The target is a type II toxin-antitoxin system PemK/MazF family toxin from Bacillota.

Target sequence: MNISDAYVKNDDFYRSEEIFQQYIFQYQQYLRSLSTKQMSRECISGINRLQRQSLRSSSQLNIHIKVGDVCYIDFGQVYINEAGYQHFGLVLSIVNHKAFVLPMTSNSTTYQYANDPSRIEHGKNHLYQLGWIDGLNKQSVAFLNDCKFINTARIIAIKGHIDVNGELFSEIVERVRDSIFP

Starting minibinder: MSEADKQTAAEFIEALKQAKTSAEKFAAAQKYMAQYKAQNGGGDDDDEEQDAFLKQLSKNVPLTFVDVILIMAAMQDVDFDDEDIKNLEATYS

Every structure and every change in binding described here comes from computation, not measurement.

## Candidate 1: T91L

T91L, in the binder's helix 5, makes predicted binding much weaker than that of the starting design, which remains the reference. Both side chains rest against target V67, and binder D79 even gains a backbone hydrogen bond to target N96. These contacts don't explain the loss.

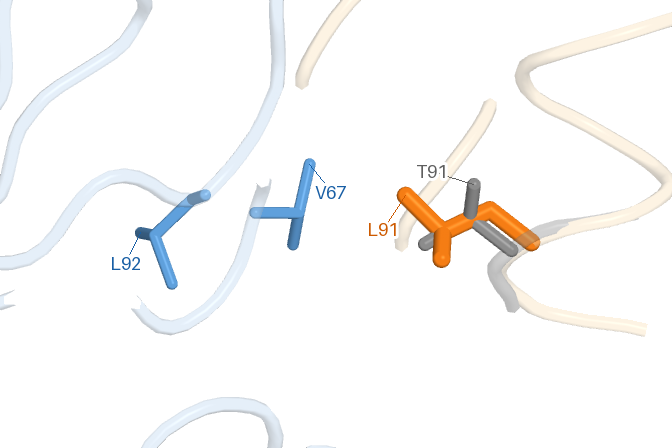
T91L beside target V67 and L92, with the old side chain gray, the new one orange and target residues blue. Here and below, any dashes link polar atoms that lie close in one sampled model; a bond that most other predictions lack is treated as absent in the text.

## Candidate 2: L54I and D79G

With L54I in helix 3 and D79G in the loop after helix 4, predicted binding is far weaker. In the reference, L54 only grazes target F181, as D79 does target V95 and N96. The candidate cannot be placed reliably on the target. Isoleucine may suit the helix less well, or glycine may loosen the loop, but their effects can't be separated. Neither is kept.

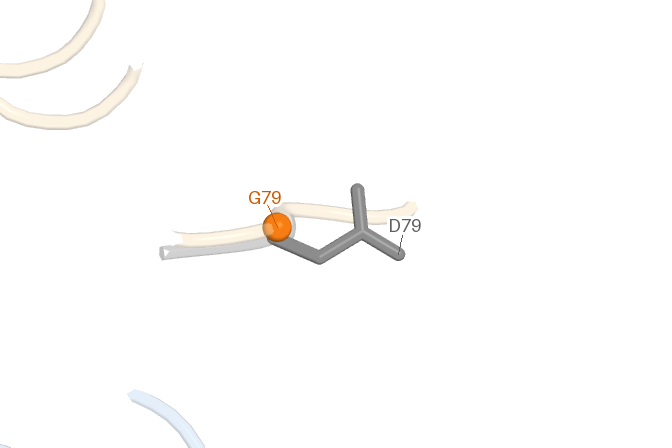
D79G overlaid on the reference pose, with no target residue near enough to draw.

## Candidate 3: I71F

I71F, in helix 4, sharply weakens predicted binding and is dropped. Phenylalanine meets target F181 as isoleucine does, but the binder shifts position, which suggests that the larger ring doesn't fit the original arrangement.

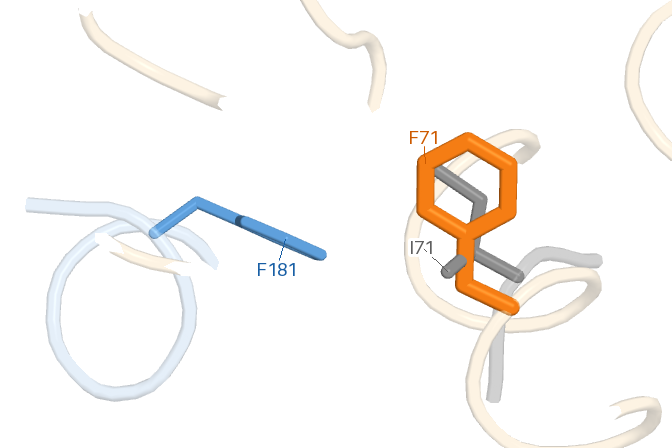
I71F next to target F181.

## Candidate 4: I71A

I71A leaves predicted binding essentially unchanged, so the reference keeps I71. Even alanine reaches target F181. This position seems to tolerate losing bulk much better than gaining it.

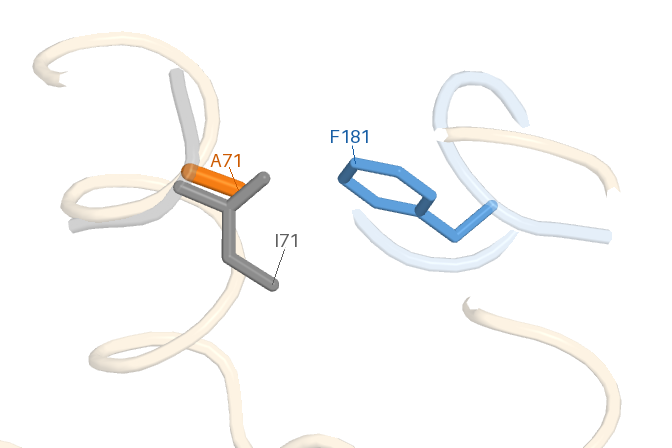
I71A next to target F181.

## Candidate 5: F65D

Predicted binding is much weaker with F65D in helix 4, and the reference stands. F65 lies against V173, V176 and R177 on a target helix, whereas the aspartate version has no dependable binding mode. A short, charged side chain probably covers this largely nonpolar patch poorly, even with an arginine nearby.

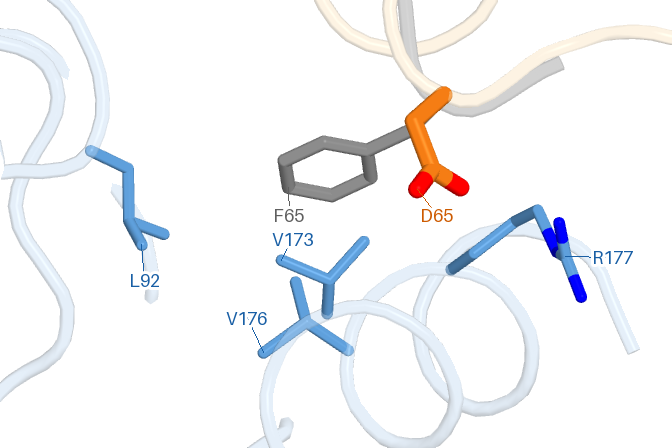
F65D overlaid on the reference pose, with target L92, V173, V176 and R177.

## Candidate 6: L63I

L63I, in the loop before helix 4, makes predicted binding stronger, and this candidate becomes the reference. Either isomer contacts target F181, so the differences appear elsewhere. Binder L54 now settles against F181 too, binder D79 gains a backbone hydrogen bond to target N96, and binder M72 loses touch with target I180. Branching closer to the backbone may subtly reseat the loop and its neighbours.

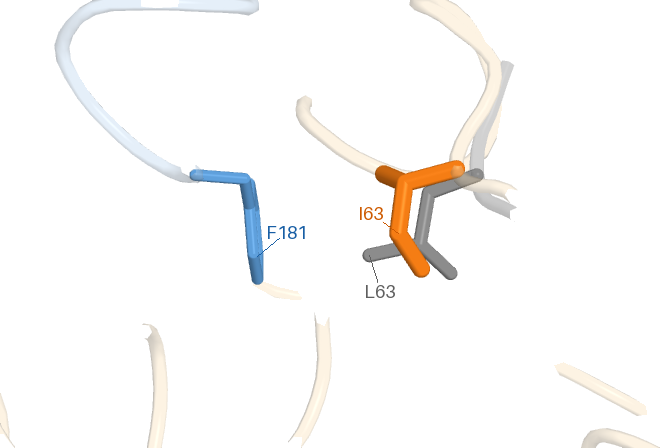
L63I beside target F181.

## Candidate 7: V78W and D79F

The loop substitutions V78W and D79F together give far weaker predicted binding and are discarded. In the reference, V78 sits against target K98 and F149, while D79 makes its backbone hydrogen bond to target N96. The candidate yields no trustworthy placement. Two large aromatics may crowd this loop, though either one could be responsible.

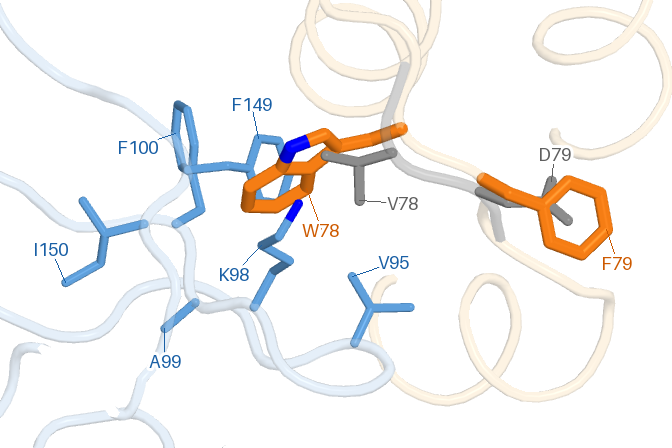
V78W and D79F overlaid on the reference pose, with target V95, K98, A99, F100, F149 and I150.

## Candidate 8: K55R and M72A

Combining K55R in helix 3 with M72A in helix 4 weakens predicted binding, so the reference stays. Neither residue at position 55 touches the target consistently, and both at position 72 contact target F100. Alanine plausibly covers less of that ring than methionine does, but M72A isn't tested alone.

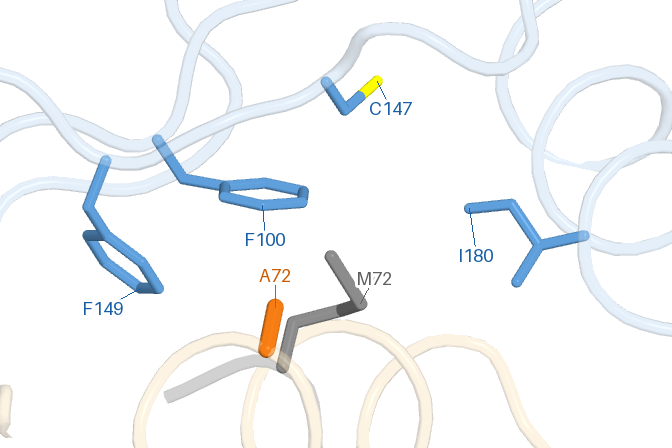
M72A among target F100, C147, F149 and I180.

## Candidate 9: D84Q

With D84Q in helix 5, predicted binding is much weaker, and D84 is retained. Glutamine keeps aspartate's contact with target V95 and adds a hydrogen bond to target N96, so the contacts don't account for the result. The lost negative charge might matter. In any case, an extra hydrogen bond doesn't guarantee an improvement.

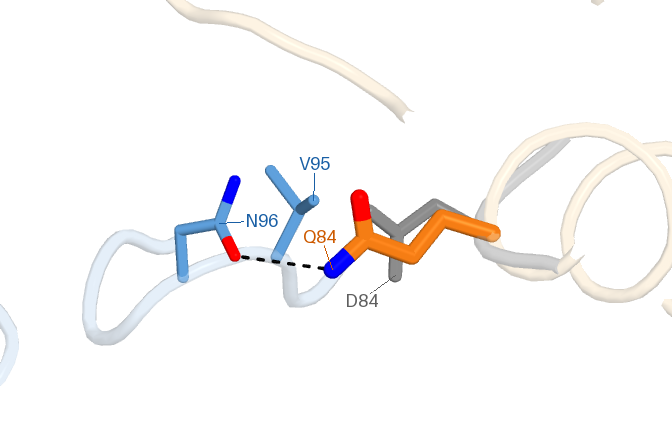
D84Q beside target V95 and N96.

## Candidate 10: L54K and S58G

L54K and S58G, both in helix 3, strengthen predicted binding and join L63I in the new reference. Like leucine, lysine leans on target F181, presumably through its hydrocarbon stem. S58 contacts target F181 and hydrogen-bonds to the backbone of target P182, whereas glycine only brushes them. The bond from binder D79 to target N96 also disappears. Thinner contacts offer no obvious reason for the gain, and neither substitution can be credited alone.

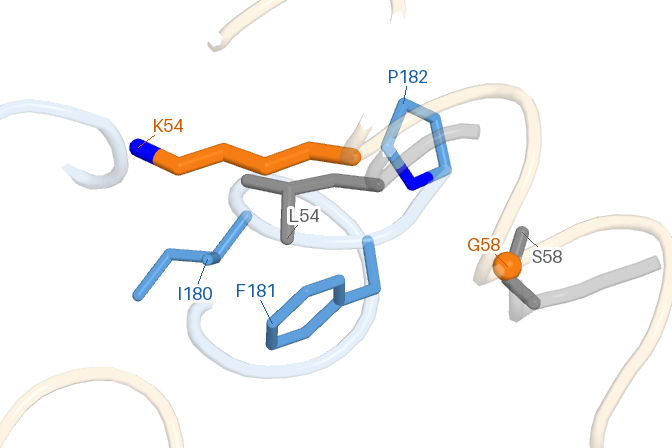
L54K and S58G near target I180, F181 and P182.

## Candidate 11: K54R and F65Y

K54R with F65Y makes predicted binding far weaker, and neither carries forward. In the reference, K54 touches target F181, and F65 nestles against target L92, V173 and V176. The candidate's position on the target is uncertain. Burying tyrosine's hydroxyl among those nonpolar residues could be costly, in line with F65D, although the arginine may contribute.

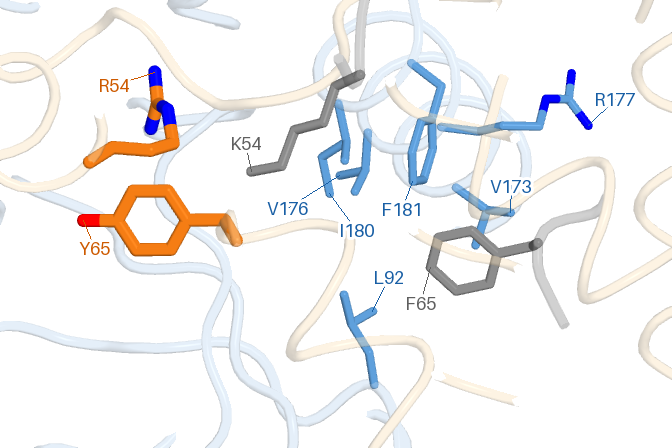
F65Y and K54R overlaid on the reference pose, with target L92, V173, V176, R177, I180 and F181.

## Candidate 12: F65L and Q76N

Predicted binding is weaker when helix 4 carries F65L and Q76N, so the reference holds. Leucine still reaches target V173 and V176 but misses target L92. Q76 lies against target K148 and F149 and hydrogen-bonds to the F149 backbone, while the shorter asparagine makes no lasting contact. Reduced reach at either position could explain the decline.

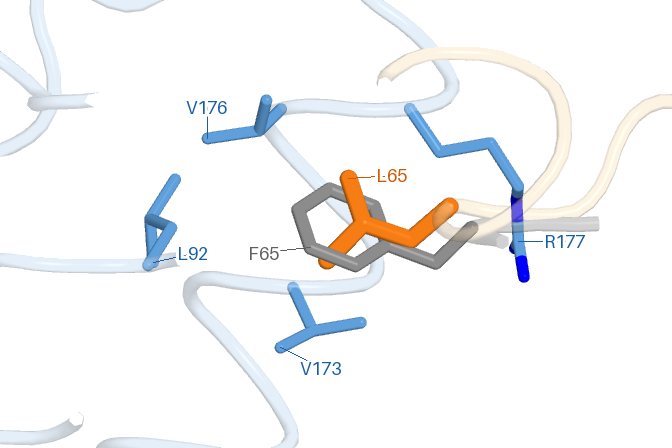
F65L facing target L92, V173, V176 and R177.

## Candidate 13: T91L

T91L, now added to L63I, L54K and S58G, leaves predicted binding about the same and isn't adopted. Once again, threonine and leucine both contact target V67. The large penalty seen in candidate 1 is absent, so the effect may depend on the rest of the binder, though the contacts don't show how.

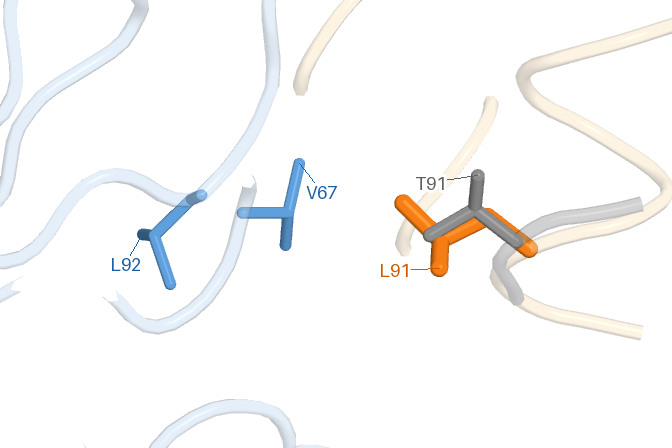
T91L in the current reference, beside target V67 and L92.

## Candidate 14: I69Y

I69Y, in helix 4, greatly weakens predicted binding and is set aside. I69 fits against the target strand residues S93 and F100, but with tyrosine no convincing complex emerges. That space is probably too tight for a long ring with a polar tip.

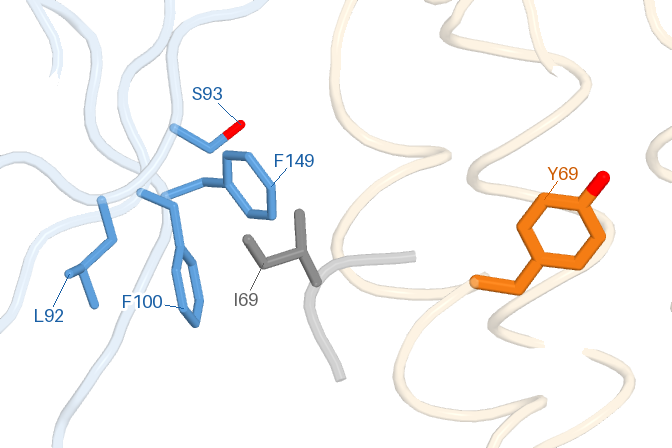
I69Y overlaid on the reference pose, with target L92, S93, F100 and F149.

## Candidate 15: Q35K

Q35K, in helix 2, makes no appreciable difference to predicted binding, and the reference keeps glutamine. Neither side chain engages the target steadily, which probably explains why the added charge is tolerated.

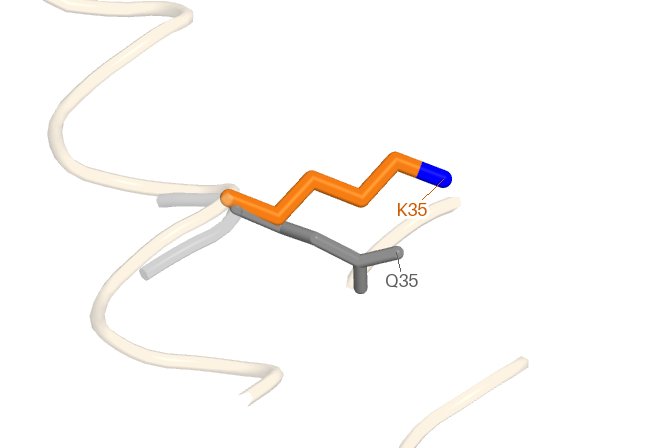
Q35K, with no target residue close enough to show.

## Candidate 16: D77G

With D77G, in the loop after helix 4, predicted binding is much weaker, and the reference is unchanged. D77 has no persistent target contact, yet the glycine version can't be positioned with confidence. The cause may be indirect: extra flexibility could unsettle binder Q76 and V78, which both meet target F149.

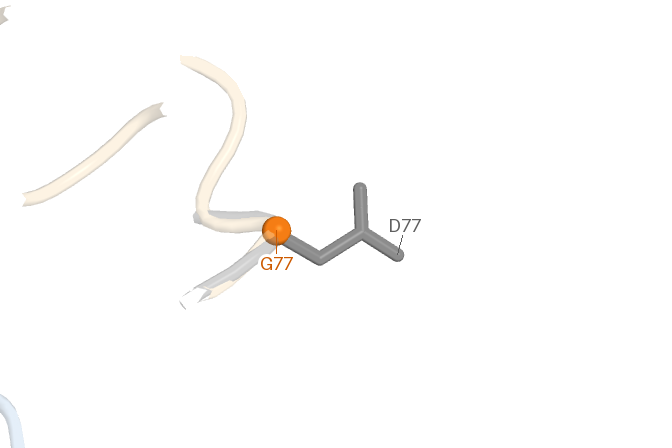
D77G overlaid on the reference pose, with no target residue in drawing range.

## The final design and what the target favors

The best design is candidate 10, carrying L54K, S58G and L63I. Its predicted binding is much stronger than the starting design's, and its interface is modelled with confidence.

Final sequence: MSEADKQTAAEFIEALKQAKTSAEKFAAAQKYMAQYKAQNGGGDDDDEEQDAFKKQLGKNVPITFVDVILIMAAMQDVDFDDEDIKNLEATYS

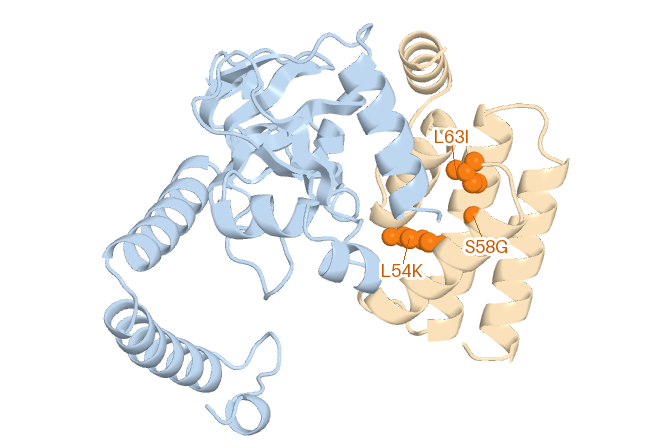
The final complex, with the target pale blue, the binder pale orange and side chains that differ from the start as orange spheres.

The predictions favor a mostly nonpolar, closely fitted face centred on binder helix 4. Binder K54, L57, I63, V68 and I71 surround target F181 with aliphatic groups. Isoleucine is preferred to leucine at 63, K54 and G58 are favored as a pair, and position 71 accepts alanine but not phenylalanine. Target L92, V173 and V176 are best served by phenylalanine at binder position 65, and target F100 by the nonaromatic, hydrophobic I69 and M72.

Around target F149, the favored design keeps binder A73, V78 and F80, plus Q76, which is long enough to hydrogen-bond to the target backbone. In helix 5, aspartate is preferred to glutamine at 84. Binder Y92 contacts target L92 and F169 and hydrogen-bonds to the L92 backbone, though no candidate tests it.

The predictions argue against charge or polarity at binder position 65, aromatics at 69, 71 or the 78–79 pair, and glycine in the loop after helix 4, even where the original side chain has no steady partner on the target.